Side-chain edits to a minibinder against a Pseudomonadota nuclease

The binder covers a surface of a Pseudomonadota nuclease where a helix lies beside several strands and their loops. The patch mixes nonpolar side chains with arginine, lysine and glutamine.

Target sequence: MPLASLLCLVVAISDGDTLTARCGTPGAYQQVKVRIAAIDAPESRQAYGQKSRQNLARLCFKQRATLQPVDEDSYGRTVANVRCGGTDVATAQVRAGLAWVYTPYATGHPHLAPLQQQARSHGTGLWSQPRPLAPWDYRHRRSQRNQR

Starting binder, a helical design of 88 residues: QSSLPSLEEMPRRFEKDPGTEDLYYLFAYMKQLVGDSDDPEDDALKEQLNQALKDQDKDAAIAVVREAARRHGDELADYYIEMIRRPQ

Predicted starting complex, target first:
């Protein structure tokens, strides 16, 4: 059985795949830090990181959202499918070339890979760069430098 | 050295003070802009924001957040502030 959907208000945007939502009813509100399922957005300091965050803000900030939780990660974030004002956020970010499909968690999102390929072929967003660097590679390179 | 409260703590801090929700949103945006920064100028802005929040001075808080956004080149600062001010 799927986890119950949460009806929320988006109260903060951290980056292009992470937001904070206030969920529930009066007297029982909770804040949920949400990692958007199936995608990985450029990091804040990475090329297109601010554009990705800004697009998520345009879609979601102070908007009603429906969260469908699919996991919780070791950082206490709820991994979820997110719709803001009727818009599927993972789809919007990938179509705009502002997030990568993250294949290990893209089960159930078969439409994302073709959208990513369209963005690549049109040079949309981050795909306008000659050698786009995936966020997971960016994080790995920074981790190695910090250890030195 | 300056730190900002967690987002979880902020709603409880303002829960009993009507009309403080804009301060929460300004704090949340500031945390996104400078929360991970060690820059002394950003630390000074964090302290100024903390004071504005304590005083519930929305105009002071907006000024601090605008300066932080300017320092970090956030192109959506005017959009964020307009959305924060919007009645709802």
């Amino acid at each position: 059985m799927p986890l119950a959907s949460l009806l929320c208000l988006v109260v903060a945007i951290s980056d292009g795949d992470t937001l904070t939502a206030r969920c529930g009813t009066p007297g029982a509100y909770q804040q949920v830090k949400v990692r958007i399922a199936a995608i990985d957005a450029p990091e804040s300091r990475q090329a297109y990181g601010q554009k990705s965050r800004q697009n998520l803000a345009r879609l979601c900030f102070k908007q009603r959202a429906t969260l469908q939780p699919v996991d919780e990660d070791s950082y206490g974030r709820t991994v979820a499918n997110v719709r803001c004002g009727g818009t599927d956020v993972a789809t919007a970010q990938v179509r705009a070339g502002l997030a990568w499909v993250y294949t290990p968690y893209a089960t159930g999102h078969p439409h994302l890979a073709p959208l990513q390929q369209q963005a690549r072929s049109h040079g949309t967003g981050l795909w306008s760069q000659p050698r786009p660097l995936a966020p997971w590679d960016y994080r790995h390179r920074r981790s190695q430098r910090n250890q030195r | 050295q300056s730190s900002l409260p967690s987002l979880e703590e902020m709603p409880r801090r303002f829960e009993k003070d009507p009309g403080t929700e804009d301060l929460y949103y300004l704090f949340a945006y500031m945390k996104q802009l400078v929360g991970d920064s060690d820059d002394p100028e950003d630390d000074a802005l964090k302290e100024q924001l903390n004071q504005a929040l304590k005083d519930q001075d929305k105009d002071a808080a907006i000024a601090v957040v605008r300066e932080a956004a300017r320092r970090h080149g956030d192109e959506l600062a005017d959009y964020y502030i307009e959305m924060i001010r919007r009645p709802q």

All structures and effects on binding described here are computed by a structure prediction model, not measured in a laboratory. Each step edits the current lead, meaning the best design so far.

The first step pairs D74T with R86D, and is predicted to hurt binding. Binder D74 forms a salt bridge with target R53, while binder R86 has a backbone hydrogen bond with target K62. The variant cannot be placed reliably. Losing the bridge is a plausible cause, but the two edits cannot be separated.

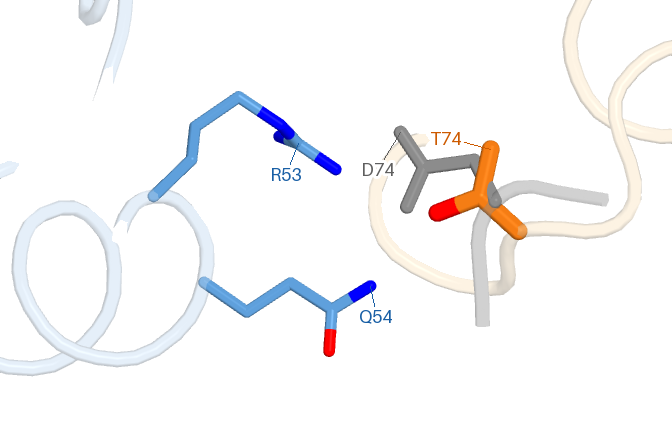
D74T laid onto the earlier pose, with the old side chain gray, the new one orange, and target R53 and Q54 blue. These views use one predicted model apiece and draw its polar contacts as dashes; the text follows the consensus of the predictions, so the two can differ.

Following Y79E, the target is expected to be bound about as well as by the current lead. The tyrosine rests against target R58, whereas glutamate forms a salt bridge with it and a hydrogen bond with target Q54. Elsewhere some packing is gained, but binder E21 and Y24 lose their polar links to target R22 and Q31. These changes may cancel, and the edit is not kept.

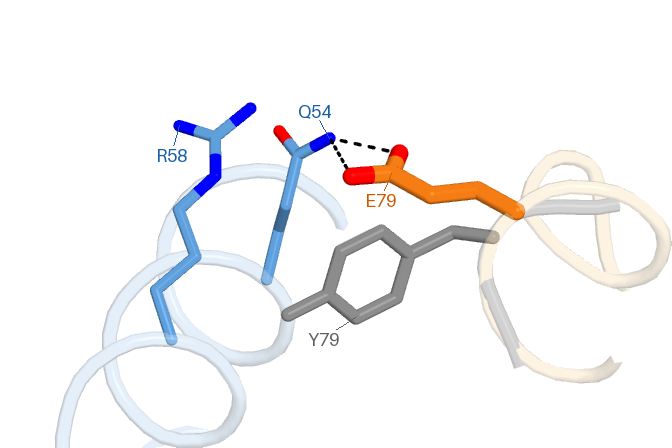
Y79E near target Q54 and R58, with the old binder laid onto the new pose.

E21Y, when placed in the current lead, shifts predicted binding unfavorably. The salt bridge from binder E21 to target R22 is no longer possible, and no dependable pose emerges. This step alone cannot tell the missing charge from the added bulk as the cause.

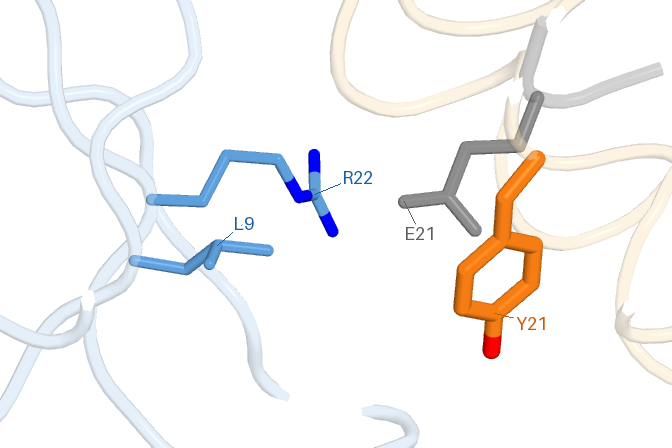
E21Y beside target L9 and R22.

The binder is next altered by Y24P, and its modelled grip loosens. Binder Y24 lies against target V11 and hydrogen-bonds to target Q31. Proline offers neither ring face nor hydroxyl and may also distort the binder's second helix, though the variant's position is too uncertain to show this.

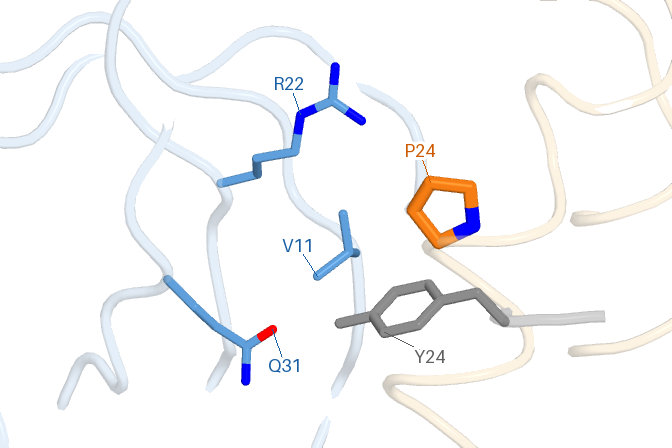
Y24P with target V11, R22 and Q31.

Consider Y24N at the same position. It is predicted to hurt binding, again without a settled pose. Asparagine can form hydrogen bonds and strains a helix less than proline, so the two results together suggest that the tyrosine's reach and its cover of target V11 matter.

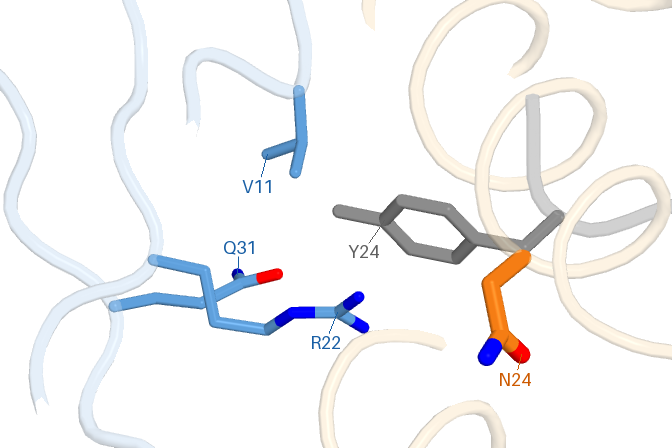
Y24N with target V11, R22 and Q31.

After E75H, the target is expected to be bound less well than by the current lead. Binder E75 sits in a loop and only grazes target Q54, and the variant has no trustworthy placement. The contacts do not explain this loss.

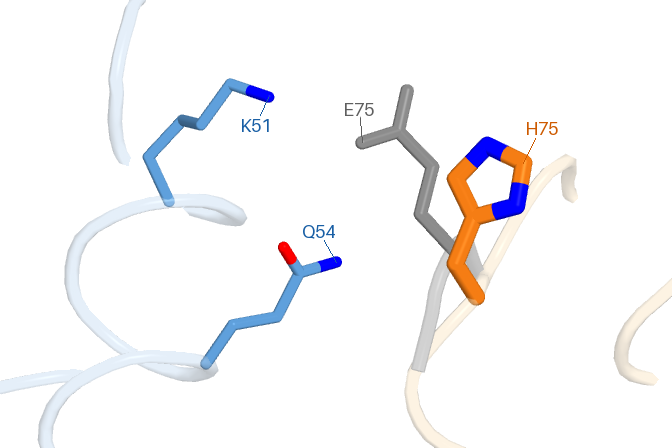
E75H laid onto the earlier pose, near target K51 and Q54.

Placing E21L in the current lead leaves predicted binding about where it was. Leucine gives up the salt bridge to target R22 and finds no lasting contact of its own, while packing shifts a little along the target helix. The bridge therefore looks dispensable, and the trouble with E21Y more likely lies in the size or shape of the ring. The starting design remains the lead.

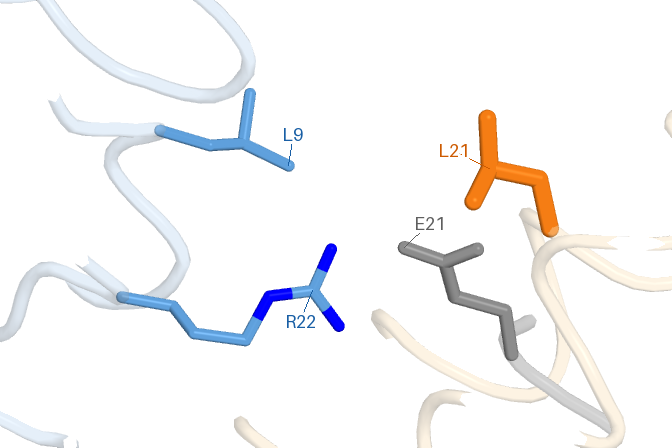
E21L beside target L9 and R22.

The binder is altered by Y80W and M83R together, which loosens its predicted grip. In its fifth helix, Y80 lies against target A57 and F61, and M83 also touches target F61 and has a backbone hydrogen bond with target K62. The variant's pose is unresolved. Tryptophan may be too large, or arginine too polar for this patch, and neither can be blamed alone.

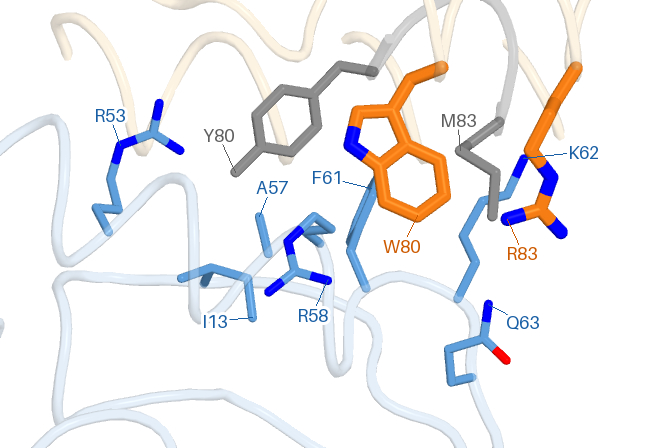
Y80W and M83R among target I13, R53, A57, F61 and K62.

Now take Y80F. It is predicted to help binding greatly, and the variant becomes the current lead. Phenylalanine keeps the contacts with target A57 and F61 and also reaches target I13 and R53. Only a hydroxyl has gone, which suggests that the ring settles better into a nonpolar recess when it has no polar group to bury. Binder Q32 gains a hydrogen bond to the backbone of target S14, and binder L7 and L76 gain packing. The links from binder E21 to target R22 and from binder Y79 to target R58 lapse.

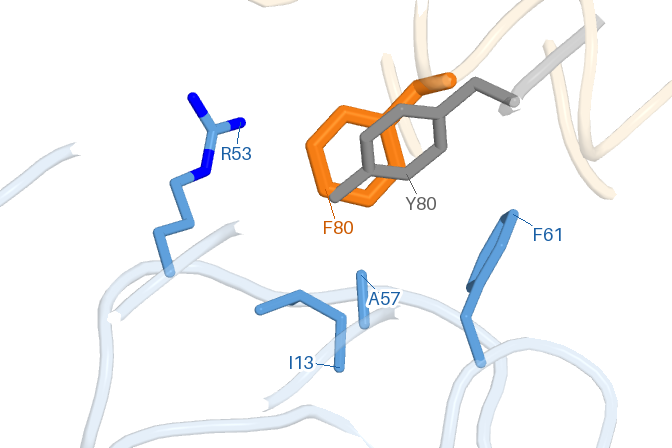
Y80F among target I13, R53, A57 and F61.

Following Y24S and D74E, the target is expected to be bound far worse than by the current lead. Serine removes the ring that covers target V11, and glutamate lengthens the side chain that pairs with target R53. No clear binding mode remains. The loss fits the other replacements of binder Y24, although D74E may contribute.

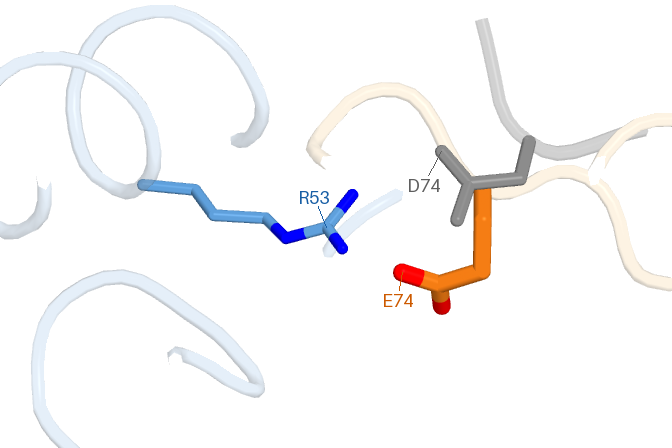
D74E laid onto the earlier pose, beside target R53.

F80H, introduced into the current lead, shifts computed binding sharply for the worse. Binder F80 nestles among target I13, R53, A57 and F61, and with histidine the complex becomes uncertain. Histidine is aromatic but smaller and polar, so this result, like the comparison with tyrosine, points to a site that prefers a wholly nonpolar ring.

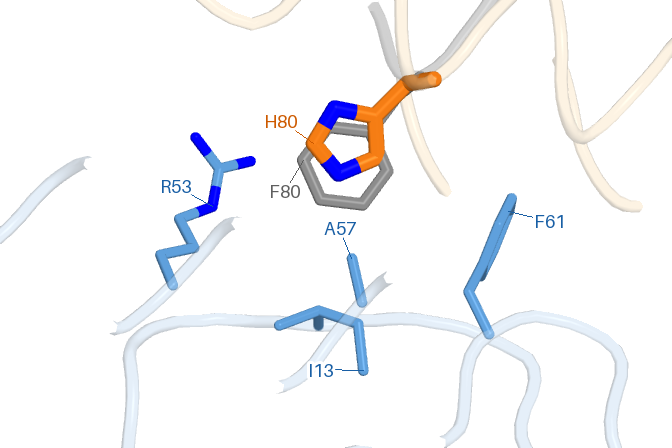
F80H among target I13, R53, A57 and F61.

The binder is altered by P11N. Its modelled grip tightens, and the edit is carried forward. In the current lead, this proline in the binder's first helix leans on target R22, whereas asparagine hydrogen-bonds to it. Binder E15 also gains contact with target P26 and a hydrogen bond to the backbone of target G27. The benefit may come from these bonds, from freeing the helix of a proline, or both.

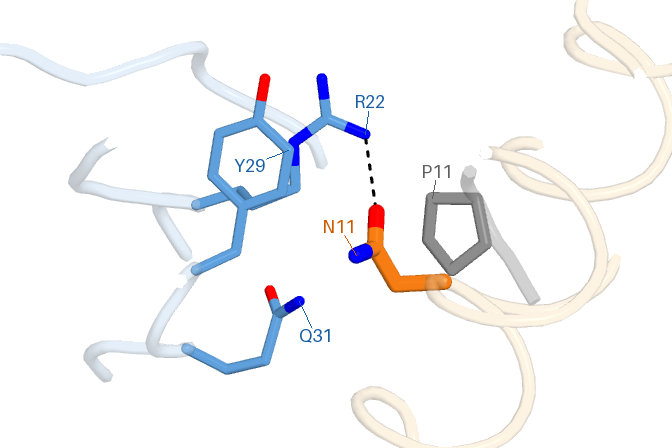
P11N near target R22, Y29 and Q31, with the old binder laid onto the new pose.

Next come L7F and Y79F. Together they are predicted to help binding, and both join the current lead. Binder F7 lies against target Q31 as the leucine does. Binder F79 spreads across target Q54, A57 and R58, where the tyrosine touches only Q54. Binder N11 adds packing with target R22 and a hydrogen bond to target Q31, and binder A28 meets target V11. Broader packing is a plausible reason, but neither edit is tested alone.

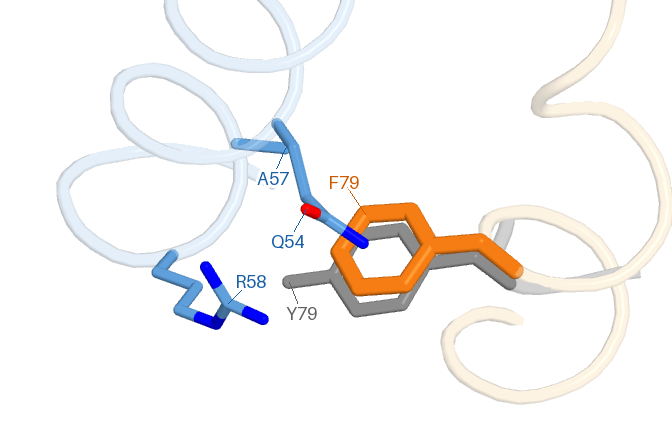
Y79F against target Q54, A57 and R58.

With Y25Q, the target is expected to be held far more weakly than by the current lead. From the binder's second helix, Y25 spans target V11, F61 and K62. A flexible, polar glutamine probably cannot replace that broad ring surface, and the variant finds no convincing position.

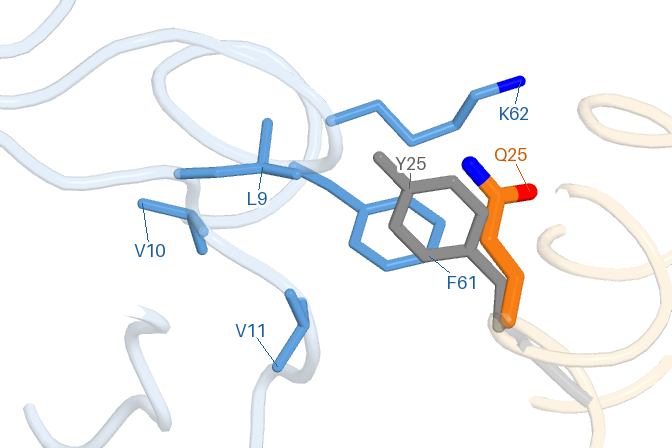
Y25Q laid onto the earlier pose, near target L9, V10, V11, F61 and K62.

I84R, when placed in the current lead, brings a large unfavorable shift in predicted binding. Binder I84 touches target F61 and has a backbone hydrogen bond with target K62. The new arrangement is uncertain, but arginine would plausibly spoil the nonpolar packing and put positive charge near that lysine.

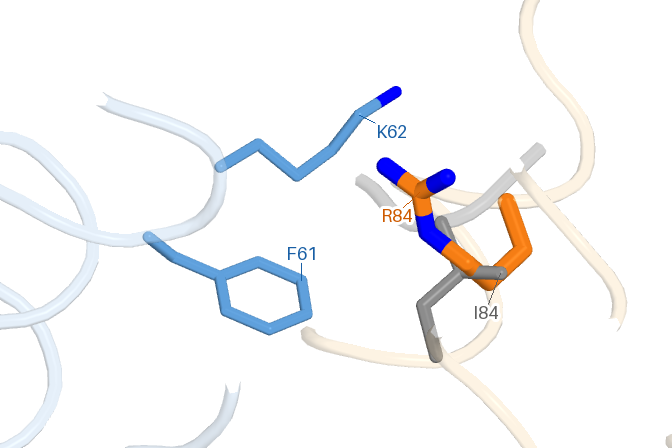
I84R beside target F61 and K62.

The binder is altered by F7Y, and its modelled grip stays about as it was. Tyrosine keeps the contact with target Q31 and extends to target V11 and T20, while binder N11 loses its packing with target R22. The wider contact brings no clear benefit, so the lead retains F7.

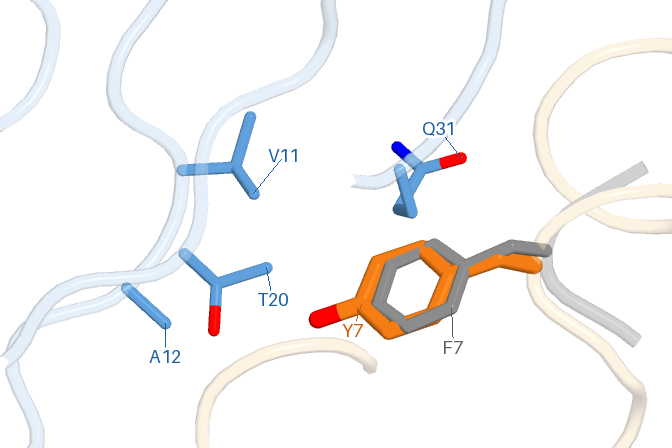
F7Y near target V11, A12, T20 and Q31.

The best design overall carries L7F, P11N, Y79F and Y80F. It has a confidently modelled interface and is predicted to bind far better than the start.

Final sequence: QSSLPSFEEMNRRFEKDPGTEDLYYLFAYMKQLVGDSDDPEDDALKEQLNQALKDQDKDAAIAVVREAARRHGDELADFFIEMIRRPQ

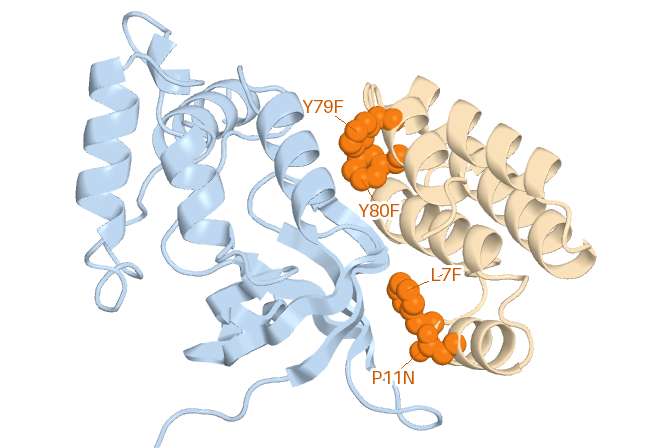
The whole final complex, with the target pale blue, the binder pale orange and the side chains that differ from the start as orange spheres.

The predictions favor a binder that covers target V11, I13, A57 and F61 with aromatic and nonpolar side chains. The clearest preference is for phenylalanine at binder position 80, supported by tyrosines at 24 and 25 and isoleucine at 84. Phenylalanines at binder positions 7 and 79 are favored as a pair, with tyrosine about as good at 7. At the polar edge, asparagine is preferred to proline at binder position 11, facing target R22 and Q31, while binder position 21 accepts glutamate or leucine. Binder D74, M83 and R86 are reasonable to retain, though they are changed only in paired edits. The predictions argue against polar rings at binder position 80, small replacements at 24, glutamine at 25, arginine at 84, tyrosine at 21 and histidine at 75.